# Minibinder substitutions against a Bacteroidales acylphosphatase

The target was an acylphosphatase from Bacteroidales.

Target sequence: MKSVAITVKGRVQGVGYRFFILRHAKELGVKGFVKNLTNGDVYIEATGTPEQIDTLVKHCWSGPISSIVKEVIVEDSPNAHSSLFAIIS

Starting binder sequence: SEAARRARLRLAREMRIYFRELILMVAAMLRALEDPDPEDLARYERLIAEFRELEEDEAPDVPQRLDELFAKMGALVMAIEENRRREEARR

Backbone model:
Amino acid sequence: MKSVAITVKGRVQGVGYRFFILRHAKELGVKGFVKNLTNGDVYIEATGTPEQIDTLVKHCWSGPISSIVKEVIVEDSPNAHSSLFAIIS
Amino acid sequence: SEAARRARLRLAREMRIYFRELILMVAAMLRALEDPDPEDLARYERLIAEFRELEEDEAPDVPQRLDELFAKMGALVMAIEENRRREEARR
């Protein structure tokens, strides 16, 4: 299991991005959360196997059809999650 | 445009499917607690009522409003999980 913090930059708020991530995280079995940041970025904390995390990151780059993803920054995180993946404020 | 409208309706339909599943999962989480917080129970009931108001709504802002409901339910899930952890620690 590994834990990461992911910052997604681009046109990623108001376009269904958090739900897109939620759907894929639930399908993968990844735990954690996704939220909107006040600076316009989307922020994710995720815990899963390395393979699950790699797949989630690929989805972060793809995004839903109406999004434009400019950057995906992935960093190791000390915060392990065991709870149902959720959208939060 | 018509394509944009269809895309919004498809997104809303998909969001509703997932939210209904989440409603069932949160109900089960609440039932598993020995001592659920009455305020969390009230939040759950309000979220269900808000969701029902959106179930047949086709207004352009419905996906945005559903997204807000997901965030409110997410906050509730976090509170319930914290309560579960406290109950487990007391055993």
């Amino acid at each position: 299991m590994k834990s990461v913090a992911i910052t997604v930059k681009g046109r990623v708020q108001g376009v269904g991005y958090r739900f897109f991530i939620l759907r894929h995280a639930k399908e993968l079995g990844v735990k954690g959360f996704v939220k909107n940041l006040t600076n316009g970025d989307v922020y994710i904390e995720a815990t899963g196997t390395p393979e699950q995390i790699d797949t989630l990151v690929k989805h972060c780059w793809s995004g839903p059809i109406s999004s434009i993803v400019k950057e995906v920054i992935v960093e190791d995180s000390p915060n392990a999650h065991s709870s149902l993946f959720a959208i939060i404020s | 445009s018509e394509a944009a409208r269809r895309a919004r309706l498809r997104l809303a339909r998909e969001m509703r499917i997932y939210f209904r599943e989440l409603i069932l999962m949160v109900a089960a989480m609440l039932r598993a607690l020995e001592d659920p917080d009455p305020e969390d129970l009230a939040r759950y009931e309000r979220l269900i009522a808000e969701f029902r108001e959106l179930e047949e709504d086709e207004a352009p802002d419905v996906p945005q409003r559903l997204d807000e409901l997901f965030a409110k339910m997410g906050a509730l899930v976090m509170a319930i999980e914290e309560n579960r952890r406290r109950e487990e620690a007391r055993r």

All structures and effects on binding described here were computed, and none was tested by experiment.

## Binder helix 3 and the periphery

The first mutant, G to F at position 74, probably bound worse than the starting design. The glycine, on helix 3, had only grazed target A86, I87 and I88. The ring reached target L22, A86 and I87, but farther along the helix, binder M78 lost target F33 and binder E81 lost target S83. The added bulk may have shifted a closely seated helix, and the glycine was kept.

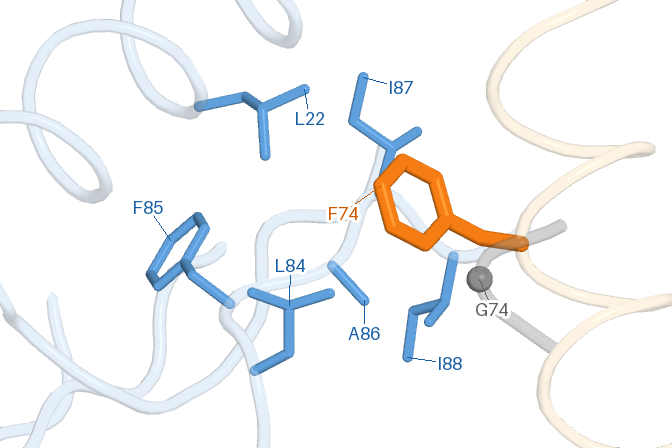
G to F at position 74 near target L22, A86, I87 and I88, with the old side chain gray, the new one orange and target residues blue. Throughout, dashed lines are the polar contacts of just the one model drawn; the discussion ignores those that don't recur across predictions.

M to E at position 25 with M to R at position 78 was predicted to be a wash. On helix 1, E25 traded packing against target L84 for a salt bridge to target K26. On helix 3, R78 gave up target F33 and I88 and hydrogen-bonded to the backbone of target G32 and L84. Polar gains may have balanced hydrophobic losses. Neither substitution was carried forward from this mutant.

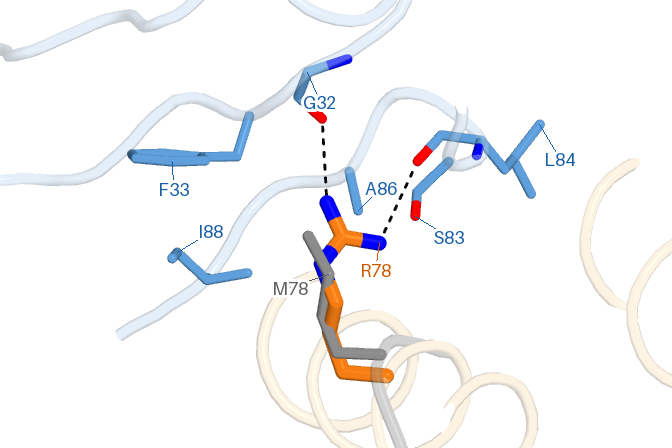
M to R at position 78, with target G32, F33, L84 and I88.

The mutant combining A to I at position 75 and R to Y at position 85 was predicted to be strongly affinity-lowering. Both helix 3 sites had made only glancing contact. I75 now rested against target I88 and Y85 hydrogen-bonded to target S82, while binder M78 left target F33. These contacts did not explain so large a loss or show which substitution caused it, and both were dropped.

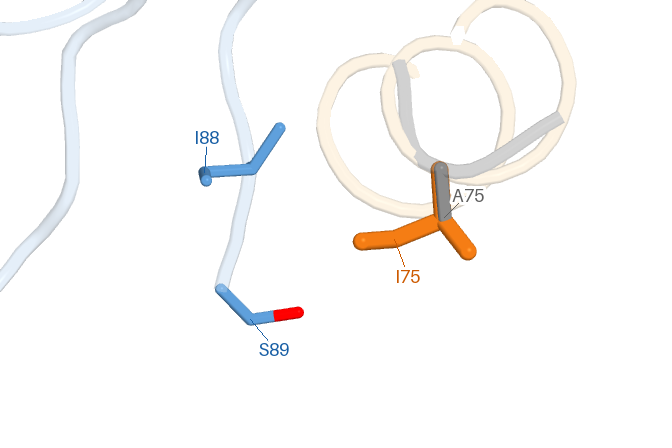
A to I at position 75, beside target I88 and S89.

The mutant with M to Q at position 29 was expected to bind about as well as the best design so far, still the starting sequence. Neither side chain at this helix 1 site engaged the target consistently, which probably made the added polarity harmless. The methionine stayed.

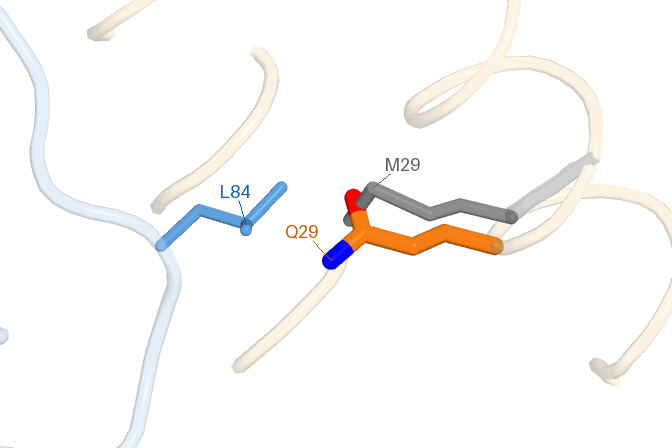
M to Q at position 29, with target L84.

Within the binder, D to H at position 40 together with E to A at position 53 left predicted affinity about the same. Both sites lay on helix 2, out of contact with the target before and after, so the acids apparently had no interaction there to lose. The pair was not retained.

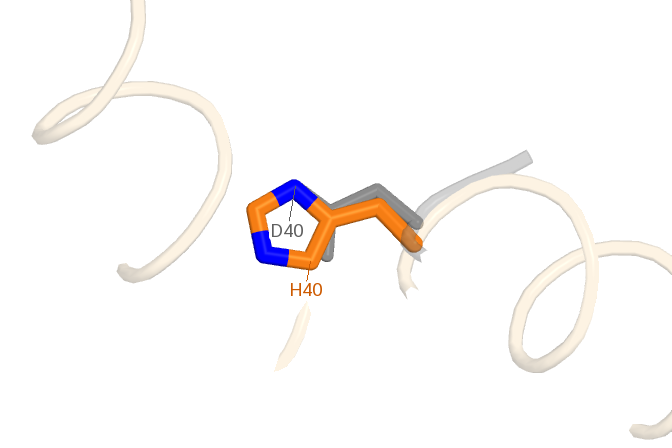
D to H at position 40, with no target residue near enough to draw.

## Contacts with target R18, F19 and S83

Relative to the best design so far, D to G at position 67 was predicted to bind far worse. The aspartate, on helix 3, had formed a salt bridge with target R18, and glycine made no lasting contact. Losing the charge pair was the likely cause, perhaps compounded by glycine's tendency to loosen a helix. D67 remained.

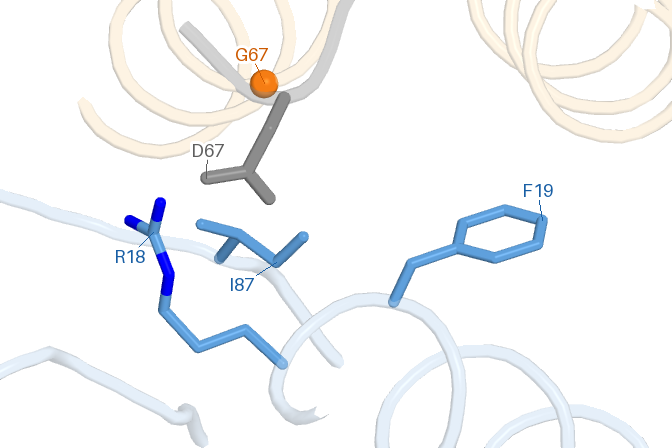
D to G at position 67, with target R18, F19 and I87.

M to I at position 15 was a large computed impairment. The methionine, on helix 1, had lain against target F19, whereas the mutant could not be placed on the target with confidence. A shorter, β-branched side chain might fit that ring poorly, but there was no reliable structure to support this reading. The substitution was discarded.

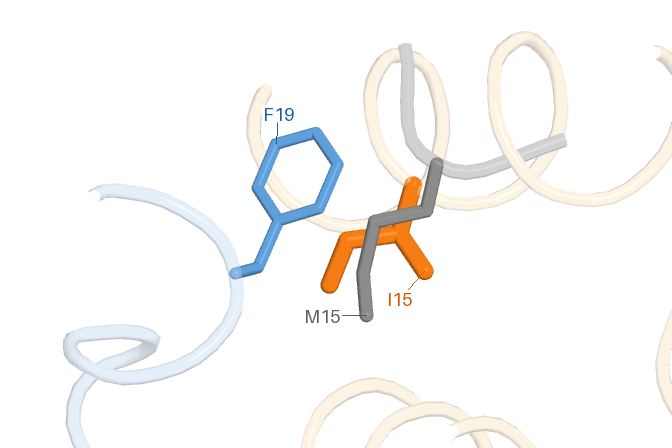
M to I at position 15, beside target F19.

E to D at position 81 was modeled as affinity-enhancing, and this mutant became the best design so far. Both acids touched target S83 from helix 3, so the local contact did not explain the gain. Elsewhere, binder E21 formed a salt bridge with target K26 and binder V77 met target L84, suggesting that the shorter side chain let the binder settle differently.

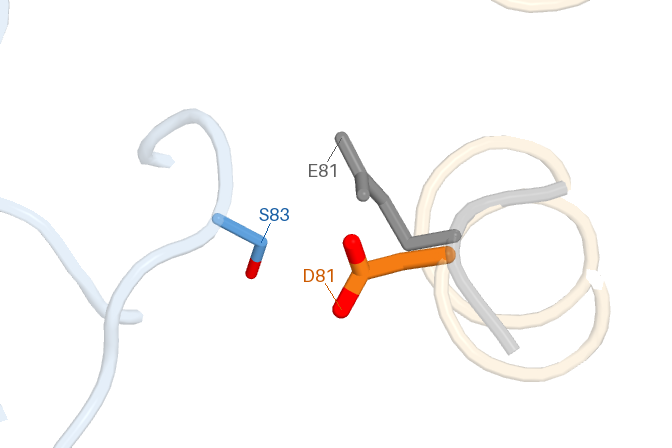
E to D at position 81, beside target S83.

## The target strand at I87 and I88

The mutant with F to M at position 70 was expected to bind much less tightly than the best design so far. From helix 3, the phenylalanine had spanned F19 and L22 on the target's helix and I87 on its strand. Methionine missed target L22, and binder E14 and Y18 lost their packing with target R23. A flexible chain apparently filled this hydrophobic site less well than a broad ring, and F70 was kept.

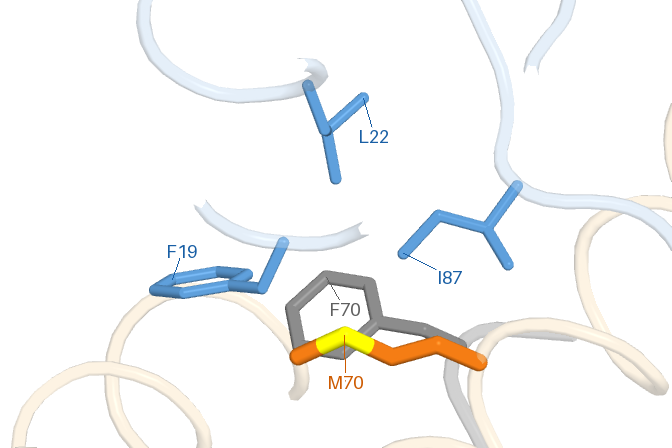
F to M at position 70, among target F19, L22 and I87.

A to L at position 71 sharply decreased the binder's predicted affinity. The alanine, on helix 3, had sat against target I88. Leucine also reached target I87 and S89, but binder E14 no longer lay against target R23. The wider contact may have reflected crowding where there was room for only a methyl group. Leucine was not adopted.

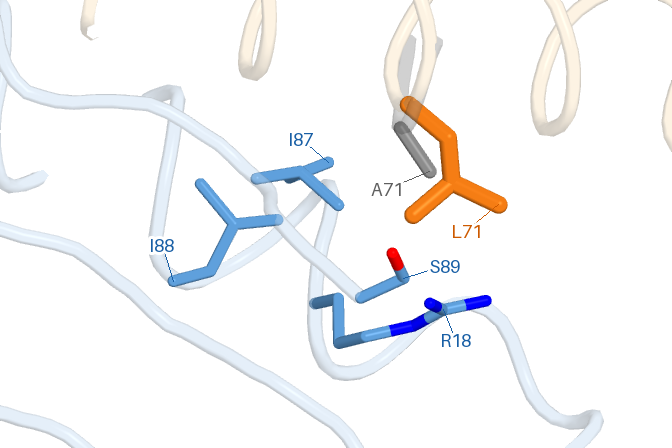
A to L at position 71, with target R18, I87, I88 and S89.

Compared with the best design so far, A to H at position 71 was predicted to bind far worse. Histidine left target I88 for S89, hydrogen-bonding to its backbone, while packing was lost between binder E14 and target R23 and between binder M78 and target F33. Since polar and nonpolar replacements both fared badly, size was the likely problem. The alanine stayed.

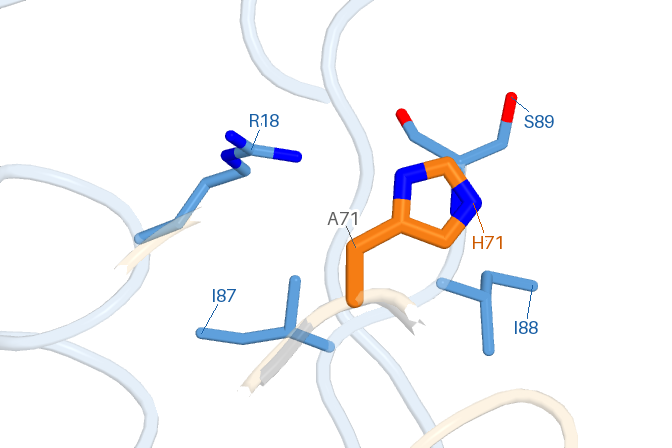
A to H at position 71, with target R18, I87, I88 and S89.

## The target helix from F19 to E27

M to E at position 25, this time alone, was a predicted improvement and was carried forward. The glutamate preserved methionine's contact with target L84 and took over the salt bridge to target K26 from binder E21. It plausibly suited a site between a leucine and a lysine by offering both a short nonpolar stem and a negative tip.

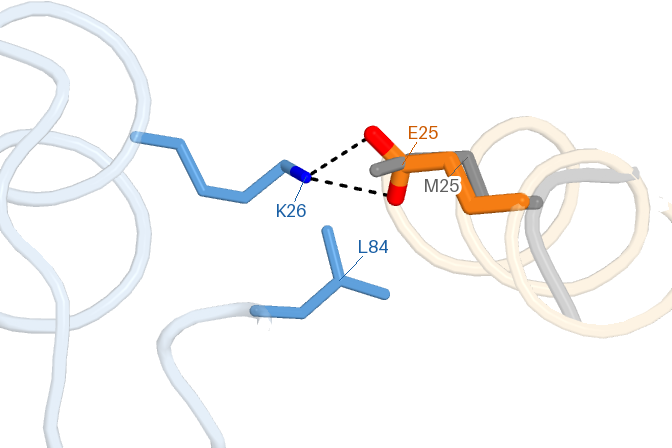
M to E at position 25, with target K26 and L84.

The mutant pairing L to M at position 11 with E to K at position 14 was computed to be strongly affinity-lowering. On helix 1, L11 had leaned on target F19, whereas M11 only brushed target G16. K14 still touched F19 but replaced the salt bridge to target R23 with a nearby positive charge. Repulsion and lost packing could both have contributed, and neither substitution was kept.

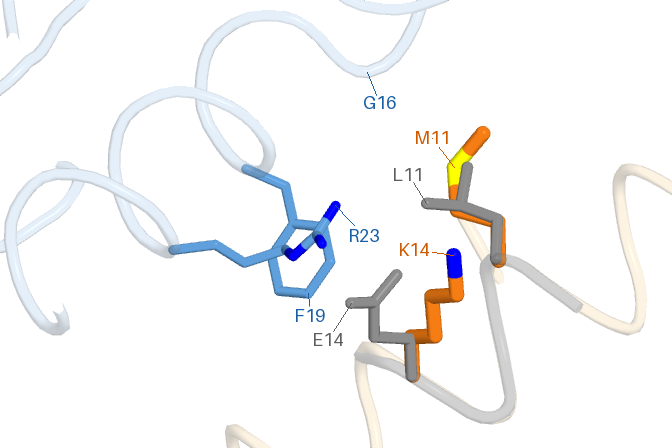
L to M at position 11 and E to K at position 14, with target G16, F19 and R23.

F to M at position 70, repeated in the binder carrying E25, was expected to bind less tightly than the best design so far. Methionine again held target F19 and I87 without reaching L22. Binder Y18 picked up that leucine but lost its hydrogen bond to target E27 and, like binder E14, its packing with target R23. The ring, which seemed to help seat helix 1 as well, was retained.

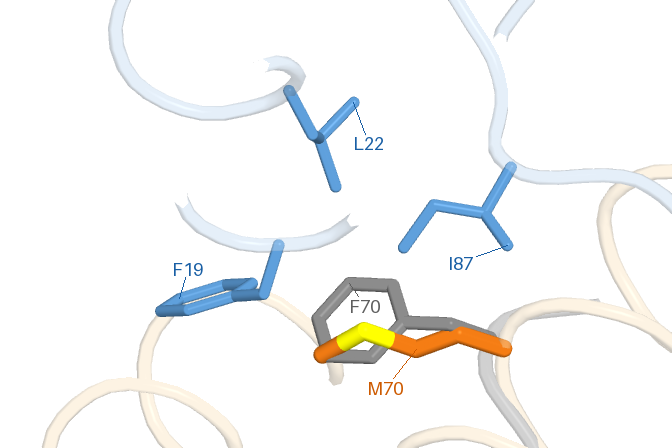
F to M at position 70, shown with target F19, L22 and I87.

## The target segment from S83 to S89

A to D at position 75 together with D to E at position 81 increased the binder's predicted affinity, and both were carried forward. A75 had only skimmed target I88, whereas D75 lay against target S89 and hydrogen-bonded to its side chain and backbone. Position 81, back to its starting residue, still touched target S83, and binder M78 lost target F33. The new hydrogen bonds offered a plausible explanation, although the substitutions were not separated in this background.

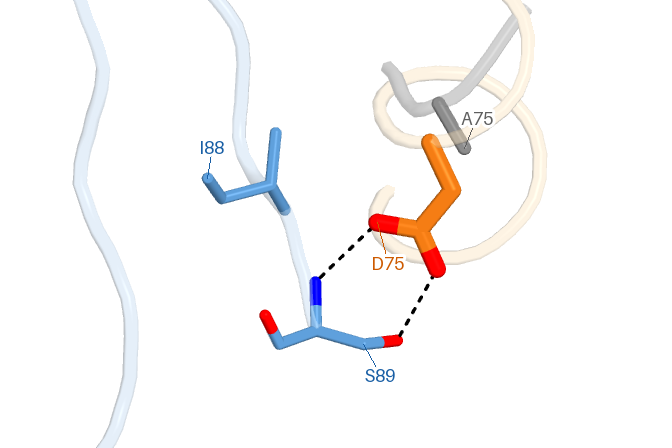
A to D at position 75, beside target I88 and S89.

Relative to the best design so far, M to L at position 15 with M to G at position 78 was predicted to bind far worse. L15 maintained contact with target F19, while G78 lost methionine's hold on target I88. A gap at the interface, a more flexible helix 3 or an altered fit against F19 could each have mattered. Both methionines stayed.

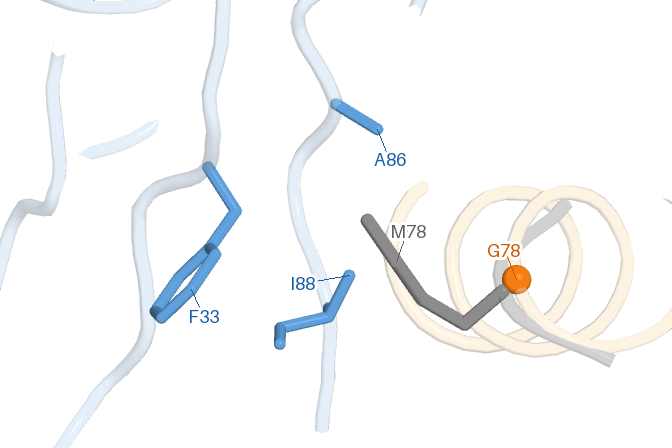
M to G at position 78, with target F33, A86 and I88.

D to N at position 75 was a probable wash in the predictions. Asparagine lay less closely against target S89 but preserved the hydrogen bonds to its side chain and backbone. This suggested that hydrogen bonding mattered more here than negative charge. The aspartate was kept.

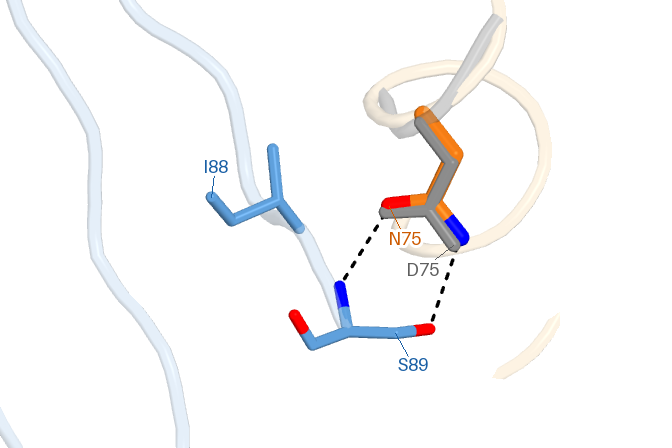
D to N at position 75, beside target I88 and S89.

M to W at position 29 was modeled as affinity-lowering. In this background the methionine lightly touched target S83 and L84, while tryptophan found no consistent partner. Binder M78 regained target F33, and binder E81 exchanged packing for a hydrogen bond with target S83. These shifts did not clearly explain the loss, and the mutant was set aside.

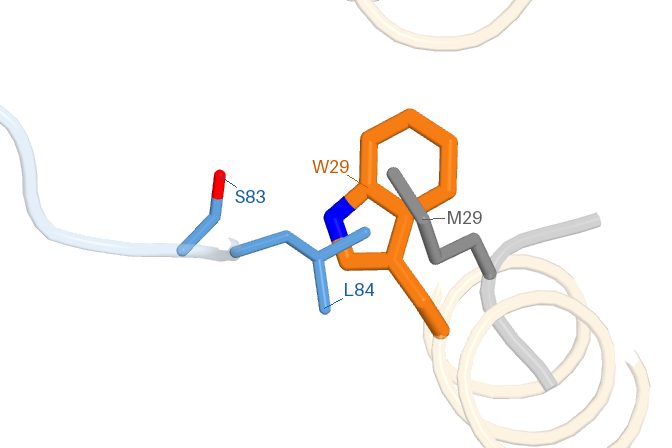
M to W at position 29, with target S83 and L84.

The mutant with L to I at position 22 and A to W at position 71 was expected to bind much less tightly than the best design so far. Binder position 22, on helix 1, made only marginal contact either way. W71 spread across target I87, I88 and S89, as leucine had. Crowding would fit the other results at position 71, though a cost from I22 could not be excluded. Both were dropped.

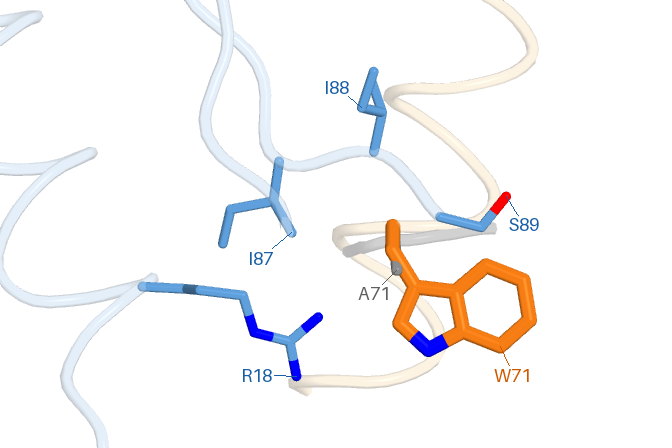
A to W at position 71, with target R18, I87, I88 and S89.

## The whole interface

The best design overall differed from the start by M to E at position 25 and A to D at position 75, since position 81 had returned to glutamate. It was predicted to bind far better than the start, and its interface was modeled with confidence.

Final binder sequence: SEAARRARLRLAREMRIYFRELILEVAAMLRALEDPDPEDLARYERLIAEFRELEEDEAPDVPQRLDELFAKMGDLVMAIEENRRREEARR

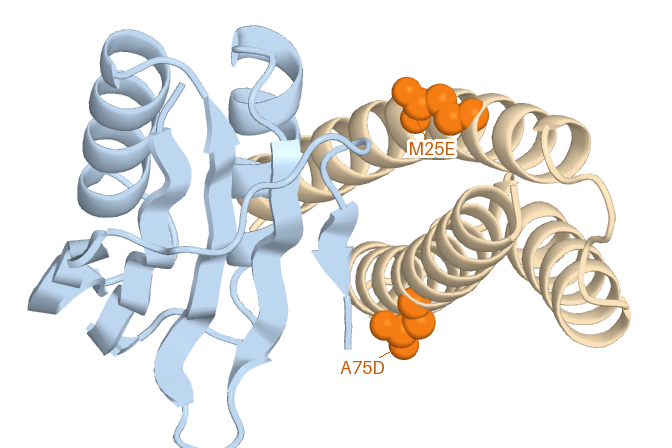
The final complex, with the target pale blue, the binder pale orange and the side chains that differ from the start as orange spheres.

## What the target wanted from a binder

The predictions favored a hydrophobic center around target F19, made by binder L11, M15, Y18 and F70. The ring at position 70 also reached target L22 and I87, and it outperformed methionine in both backgrounds. Along helix 3, the favored arrangement had small residues at positions 71 and 74, with V77 against target L84 and M78 against target I88.

Around that center, the predictions favored acids facing the target's basic helix: binder D67 with target R18, binder E14 with target R23, and binder E25 with target K26. At position 75, either D or N supplied hydrogen bonds to target S89. An acid at position 81 met target S83, with D preferred in the only direct comparison.

The predictions argued against bulk at positions 71 and 74, glycine at 67, isoleucine at 15 and tryptophan at 29. Lysine at 14, isoleucine at 75 and glycine at 78 were also suspect, though each was seen only alongside another substitution. Larger side chains often touched more of the target yet lowered predicted affinity, so matching the available space and charge appeared to matter more than adding contact.